# Designing a nanobody against a stress responsive A/B barrel domain

The target is the Stress responsive A/B Barrel Domain from Propionispira arboris.

Target sequence: MIVNNVLLKLKNQDKNNINKAQGVLLSMKGKINILQDIQVEENVRPGKSTYDLLLITKYASLEDLDAYLTHPAHLEVAKYIGGVLDTQASFCYEIK

Starting nanobody, numbered sequentially along the chain: QVQLVESGGGLVQAGGTLKLSCAASGSTDNIIDMAWYRQAPGKQRELVASINPADITFYADSVKGRFTISKDNAENTLYLRMNSLKPEDTAVYYCKALRYVRRRLTDYWGQGTQVTVSS

In silico complex, binder last:
Amino acid sequence: MIVNNVLLKLKNQDKNNINKAQGVLLSMKGKINILQDIQVEENVRPGKSTYDLLLITKYASLEDLDAYLTHPAHLEVAKYIGGVLDTQASFCYEIK
Amino acid sequence: QVQLVESGGGLVQAGGTLKLSCAASGSTDNIIDMAWYRQAPGKQRELVASINPADITFYADSVKGRFTISKDNAENTLYLRMNSLKPEDTAVYYCKALRYVRRRLTDYWGQGTQVTVSS
């Protein structure tokens, strides 16, 4: 199992903008059959060097992760996120 | 607790137009996606179109350019305008809402409305 983690920091960190981005990310649920799980967690301790959202996605393989990245439902969400995103960091690991 | 009521289905000739409506009531403040699904006899239920909080829409390839999803936030109503209808569009059409509250995702479904397209 592949677990991908993406930390997201928004250009505008107002609560409404963070909640909207969270909802947009979660709206992919059930539309991408190789996406086995999706979670979007809000940071409860914001500070100078912190991120706003943690996106956690799960796949059977790296091939399925690659298929997710090019899926039309993901591409449309990625366009929105790219427009509101200041910076991101990622960490992808495998559970054997 | 979200209730969804579809309307606007019926019988139409090929090439015709229908507009489906889905009225949402109850706890609608945390709906993060609304969608139309359809199920033809002997087939699996399939996603037709969806719209999210940023008004990002998604369409199945089979309906692109013919169907338009929209919503009226003031009325809590989802629409599907179906143009250039074909016999293969014959199905029961279902409204779905995805709600996110306290880290839980819940699907809500309407009872469906029949669309029949005759040649």

All structures and binding effects described here are computed, not measured.

1. The first candidate combines Ile56Val in CDR2 with Leu105Phe in CDR3. Ile56 lies against target Glu76 and Tyr80, and Leu105 against target Leu26 and Lys29. Predicted binding is improved, and both changes are kept. The new side chains retain the same partners, while binder Ala54 and Leu98 now reach target Lys20 and Lys29, respectively. The pair may fit the surface better, but neither change can be credited alone.

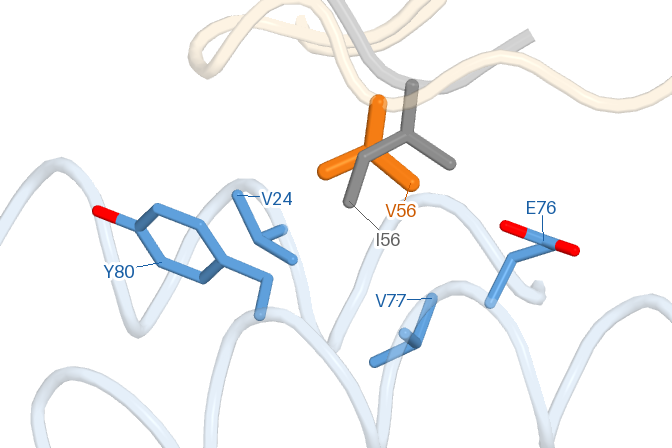
Ile56Val near target Val24, Glu76, Val77 and Tyr80, with the old side chain gray, the new one orange and target residues blue. In every panel, a dashed line is a polar contact in that particular model; the text goes by what most predictions agree on, which may be fewer bonds.

2. Asp33Trp in CDR1 is paired with Ser50Asp in CDR2. Asp33 touches target Ser27 and forms a salt bridge with target Lys31, to which Ser50 makes a hydrogen bond. Introduced into the best design so far, the pair produces a large predicted loss in binding. Asp50 takes over the salt bridge and Trp33 still touches Ser27, but binder Leu47, Val56 and Phe58 each lose a contact. The relocated charge or the bulky ring may disturb the surrounding fit.

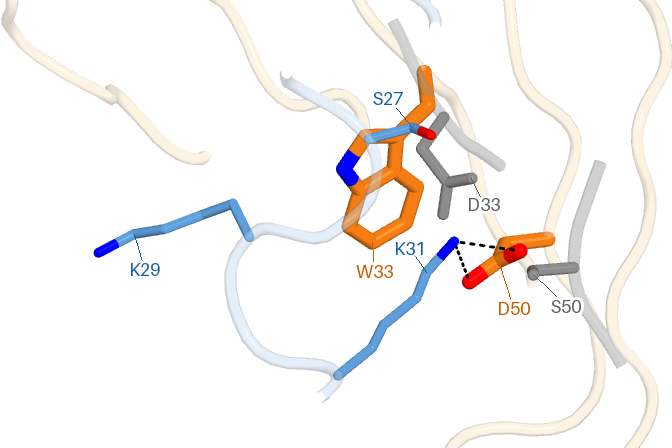
Asp33Trp and Ser50Asp near target Ser27, Lys29 and Lys31.

3. Arg103Ala shortens a CDR3 residue that forms a salt bridge with Glu41, on a target strand. The computed verdict is unfavorable. Alanine has no lasting contact with the target, so the lost charge pair is the likely cause.

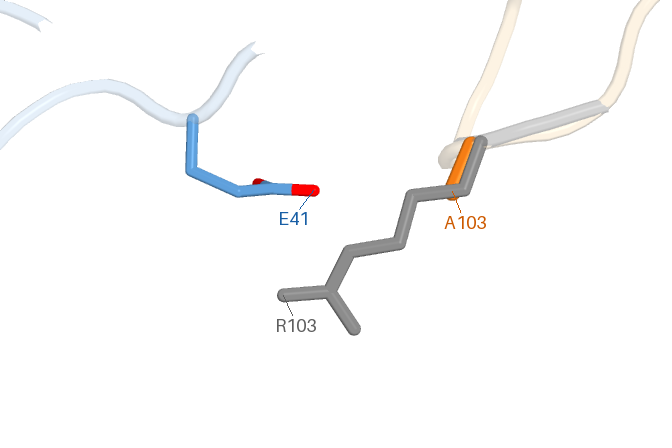
Arg103Ala near target Glu41.

4. Asp33Gly removes the side chain that meets target Ser27 and Lys31. Modelled binding comes out far weaker than for the best design so far. Glycine touches neither, and binder Asn52 stops packing against Ser27. The aspartate appears to be an anchor, pairing with the lysine and perhaps steadying nearby loops.

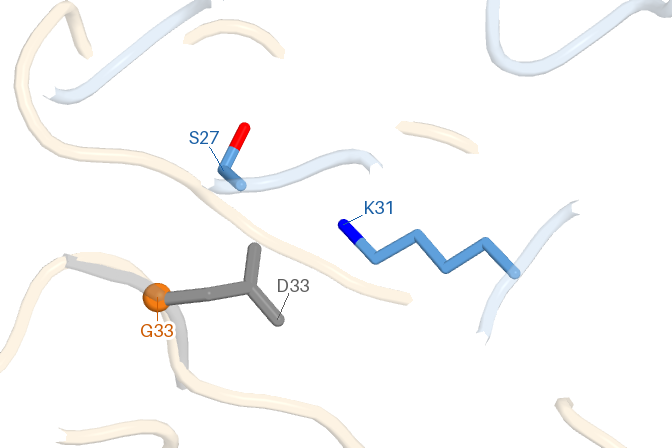
Asp33Gly near target Ser27 and Lys31.

5. Ala54Glu lengthens a CDR2 residue that rests against target Lys20 and Tyr80. The change is predicted to help binding and is carried forward. Glu54 keeps both partners and adds target Val24, while binder Val56 gains target Val77. Longer reach probably helps, and a negative charge may suit the nearby lysine, although no salt bridge appears.

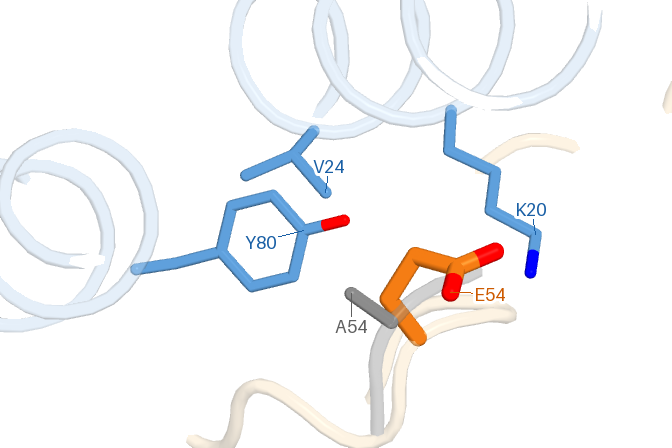
Ala54Glu near target Lys20, Val24 and Tyr80.

6. Ile32Asn in CDR1 and Tyr100Met in CDR3 replace two residues that contact Leu26, on a target helix. In predicted binding, this candidate is severely impaired. It has no reliable placement on the target, so its contacts cannot be read. Poorer nonpolar cover for Leu26 is one possible explanation.

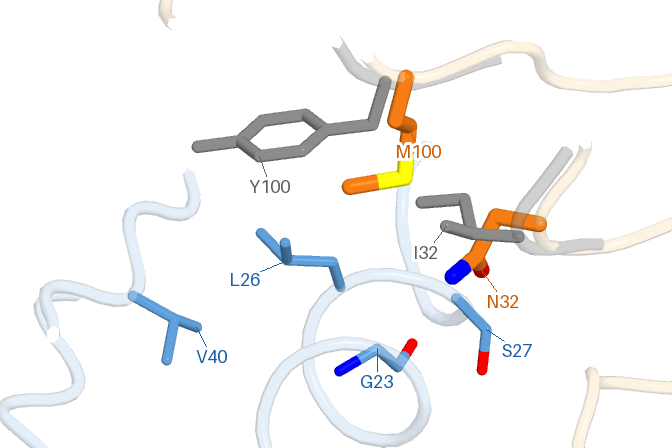
Ile32Asn and Tyr100Met, overlaid on the earlier pose, near target Gly23, Leu26, Ser27 and Val40.

7. Asn30Gly alters a CDR1 residue with no persistent target contact. Predicted binding is preserved, and the change is not adopted here. Glycine also stays clear of the target, which probably explains the tolerance.

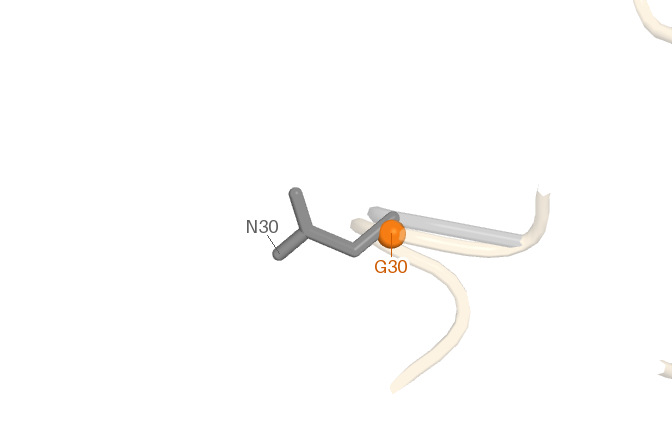
Asn30Gly, with no target residue close enough to be drawn.

8. Val56Arg accompanies Arg103Tyr. Val56 now sits among target Val24, Glu76, Val77 and Tyr80, and Arg103 pairs with target Glu41. Together the changes produce a large loss in computed binding. No dependable binding geometry emerges. Arginine may be too long and polar for the mostly nonpolar site at 56, and tyrosine cannot supply the positive charge at 103.

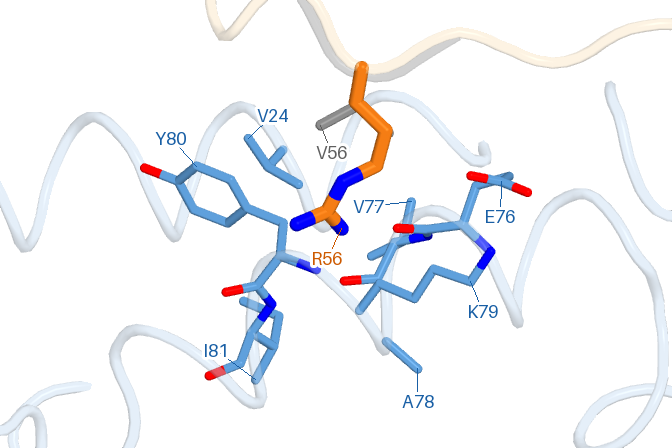
Val56Arg, overlaid on the earlier pose, near target Val24, Glu76, Val77, Tyr80 and their neighbors.

9. Phe58Gln in CDR2 is combined with Leu98Glu in CDR3. Phe58 covers target Pro72 and Ala73, and Leu98 leans on target Lys29. The prediction is strongly unfavorable. Glu98 forms a salt bridge with Lys29, but the binder shifts: Gln58 only grazes target Lys31, and binder Leu47 and Ser50 lose their hold on that lysine. The new charge pair apparently cannot repay the lost contacts.

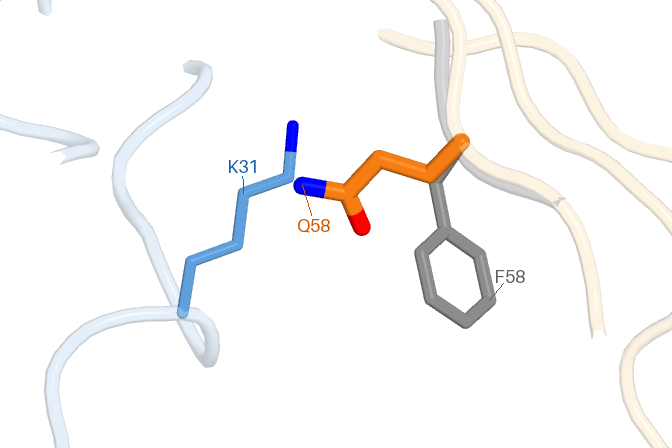
Phe58Gln near target Lys31, with the old binder overlaid on the new pose.

10. Asn30Gly returns alongside Pro53Leu in CDR2. Neither old residue has a stable target contact at this stage. Predicted binding comes out stronger than for the best design so far, and both changes are kept. Leu53 settles against target Gly23 and Val24, and binder Glu54 gains a hydrogen bond to target Tyr80. Because Asn30Gly alone was neutral, leucine is the likely contributor, filling the space that glycine leaves open on the target helix.

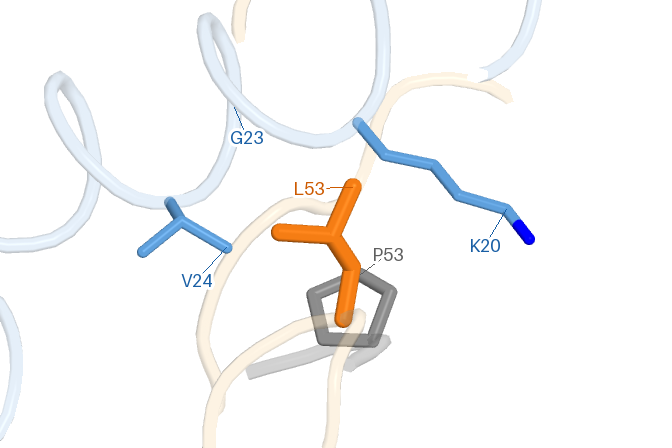
Pro53Leu near target Lys20, Gly23 and Val24.

11. Asn52Trp in CDR2 is tested with Arg103Asn. Asn52 touches and hydrogen-bonds to target Ser27, while Arg103 bridges to target Glu41. The pair is predicted to hinder binding severely. The binder's position becomes uncertain. Tryptophan may crowd a site suited to a small polar group, and asparagine at 103 cannot form the salt bridge.

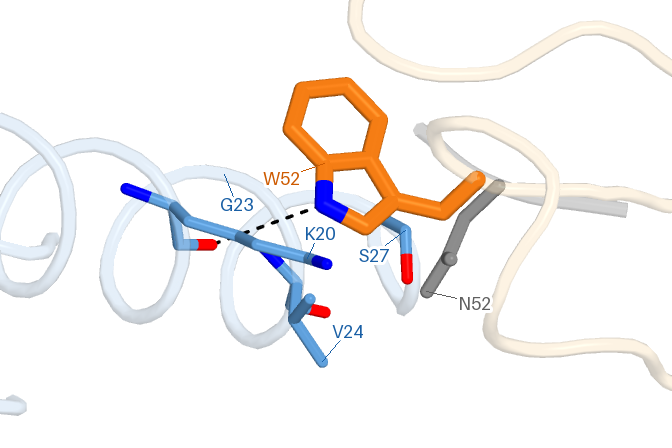
Asn52Trp near target Lys20, Gly23, Val24 and Ser27.

12. Ile32Arg and Tyr100Trp again replace two binder residues resting on target Leu26. In modelled binding, this candidate is greatly impaired. No trustworthy arrangement of the complex is found. Both side chains are larger and one is charged, so either could upset the nonpolar fit.

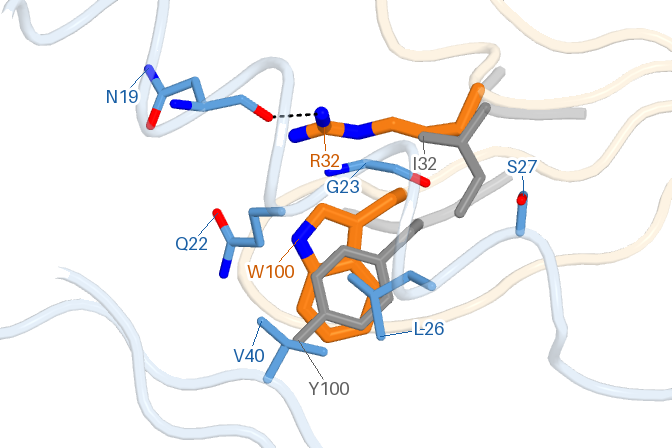
Ile32Arg and Tyr100Trp near target Gln22, Gly23, Leu26, Ser27 and their neighbors.

13. Phe58Tyr adds a hydroxyl to the ring lying on target Pro72 and Ala73. Predicted binding is preserved, and the best design so far keeps Phe58. Tyrosine covers the same residues, suggesting that the ring does the work and the hydroxyl adds little.

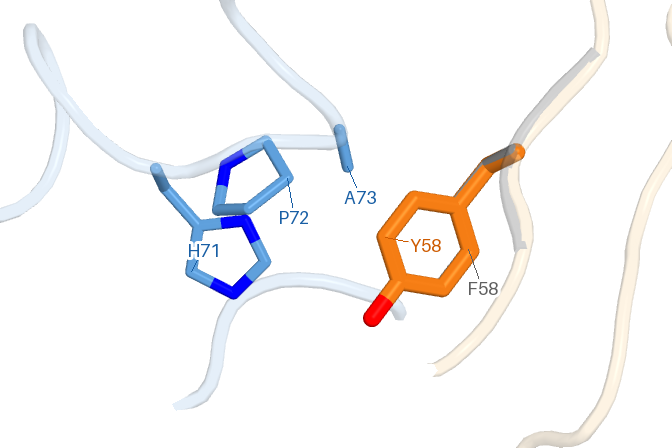
Phe58Tyr near target His71, Pro72 and Ala73.

14. Arg103Lys exchanges the basic residue paired with target Glu41. It produces essentially no net change in computed binding, and Arg103 stays. Lysine maintains the salt bridge. Set beside the loss with alanine, this suggests that a positive charge on a long side chain matters more than its exact shape.

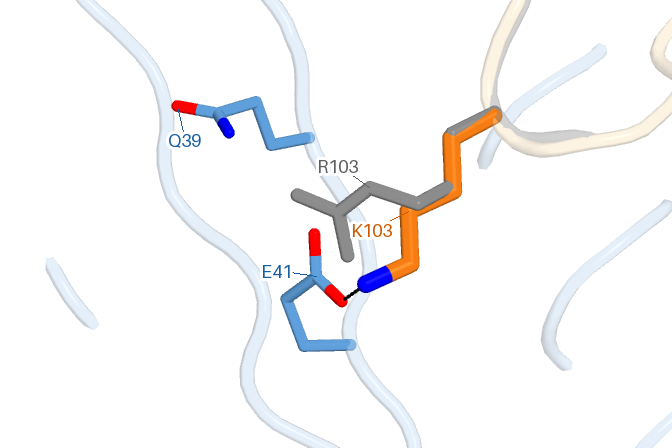
Arg103Lys near target Gln39 and Glu41.

15. Ile32Val is combined with Leu98Phe. Ile32 contacts target Leu26, and Leu98 contacts target Lys29. The predicted effect is strongly unfavorable. Although both replacements are nonpolar, the binder has no convincing placement. Valine may be too short or phenylalanine too bulky, but there are no dependable contacts to decide the matter.

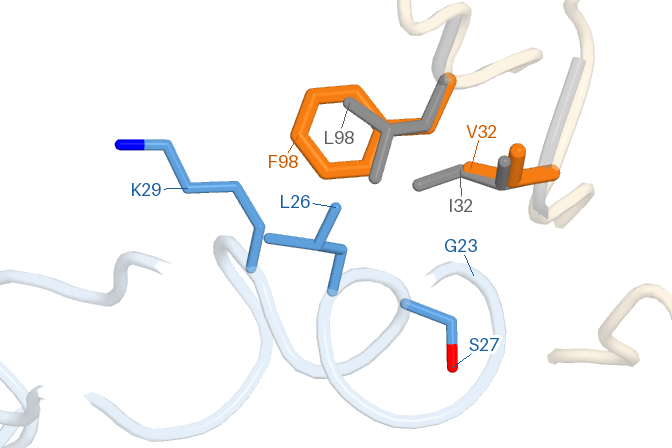
Ile32Val and Leu98Phe, overlaid on the earlier pose, near target Gly23, Leu26, Ser27 and Lys29.

16. Glu54Phe is paired with Phe58Trp. Glu54 touches target Lys20, Val24 and Tyr80 and hydrogen-bonds to the last, while Phe58 covers target Pro72 and Ala73. Expected binding comes out far weaker than for the best design so far. Both new rings keep those neighbors, but the hydrogen bond is gone. Its loss, the missing charge or the added bulk may contribute, though the contacts alone hardly explain so large a drop.

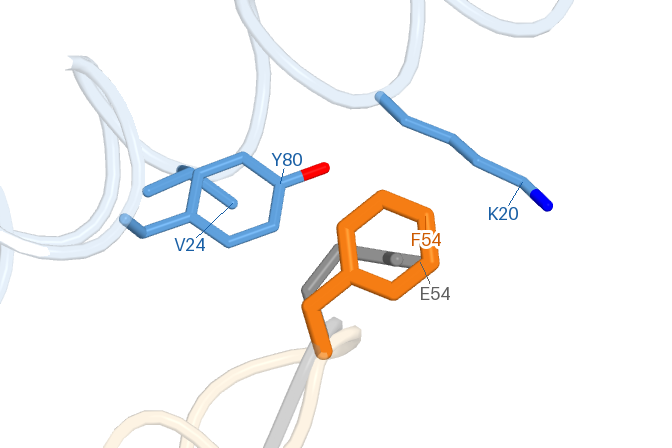
Glu54Phe near target Lys20, Val24 and Tyr80.

17. Val56Ile and Phe105Leu restore two starting residues. Val56 touches target Glu76 and Tyr80, and Phe105 touches target Leu26 and Lys29. The pair is predicted to hinder binding. Those contacts persist and Ile56 adds target Val24, but binder Glu54 loses its hydrogen bond to Tyr80. As in the first candidate, valine with phenylalanine seems the better fit, and added contacts do not guarantee a gain.

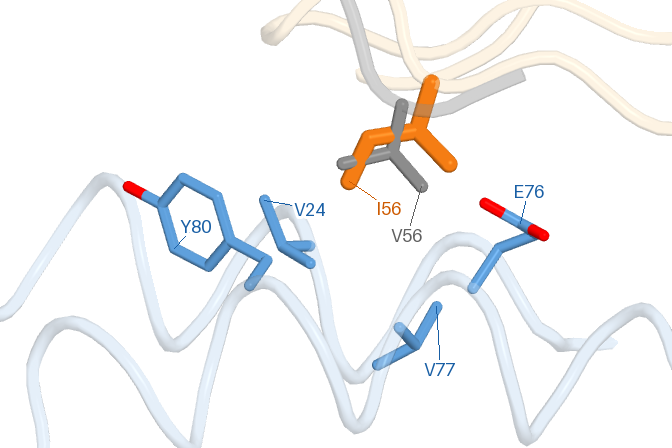
Val56Ile near target Val24, Glu76, Val77 and Tyr80.

The best design overall is candidate 10, which carries Asn30Gly, Pro53Leu, Ala54Glu, Ile56Val and Leu105Phe. It is predicted to bind far better than the starting nanobody, and its interface is modelled with confidence.

Final sequence: QVQLVESGGGLVQAGGTLKLSCAASGSTDGIIDMAWYRQAPGKQRELVASINLEDVTFYADSVKGRFTISKDNAENTLYLRMNSLKPEDTAVYYCKALRYVRRRFTDYWGQGTQVTVSS

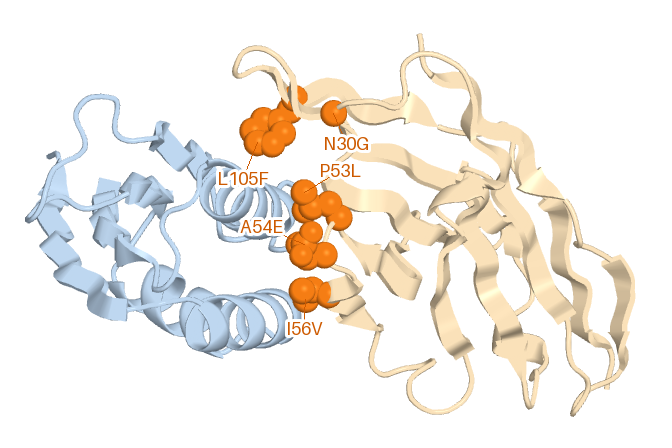
The final complex, with the target pale blue, the binder pale orange and side chains that differ from the start as orange spheres.

The predictions favor a binder that combines well-placed charges with closely fitted nonpolar side chains. Binder position 33 should keep aspartate to pair with target Lys31, which binder Leu47 and Ser50 also engage. Position 103 needs arginine or lysine for target Glu41, and the small, polar Asn52 suits target Ser27.

Along the target helices, the favored binder residues are leucine at 53 over Gly23 and Val24, glutamate at 54 beside Lys20 and Tyr80, and phenylalanine or tyrosine at 58 over Pro72 and Ala73. Binder Val56, against target Glu76 and Tyr80, is favored together with Phe105, against target Leu26 and Lys29. Binder Ile32 and Tyr100 on Leu26, and Leu98 on Lys29, are best left alone, although they were changed only in pairs.

The predictions argue against removing either salt bridge, trading nonpolar contacts for a new charge pair, or adding bulk where a side chain already fits. Every candidate that introduced tryptophan fared far worse, though always in company with a second change.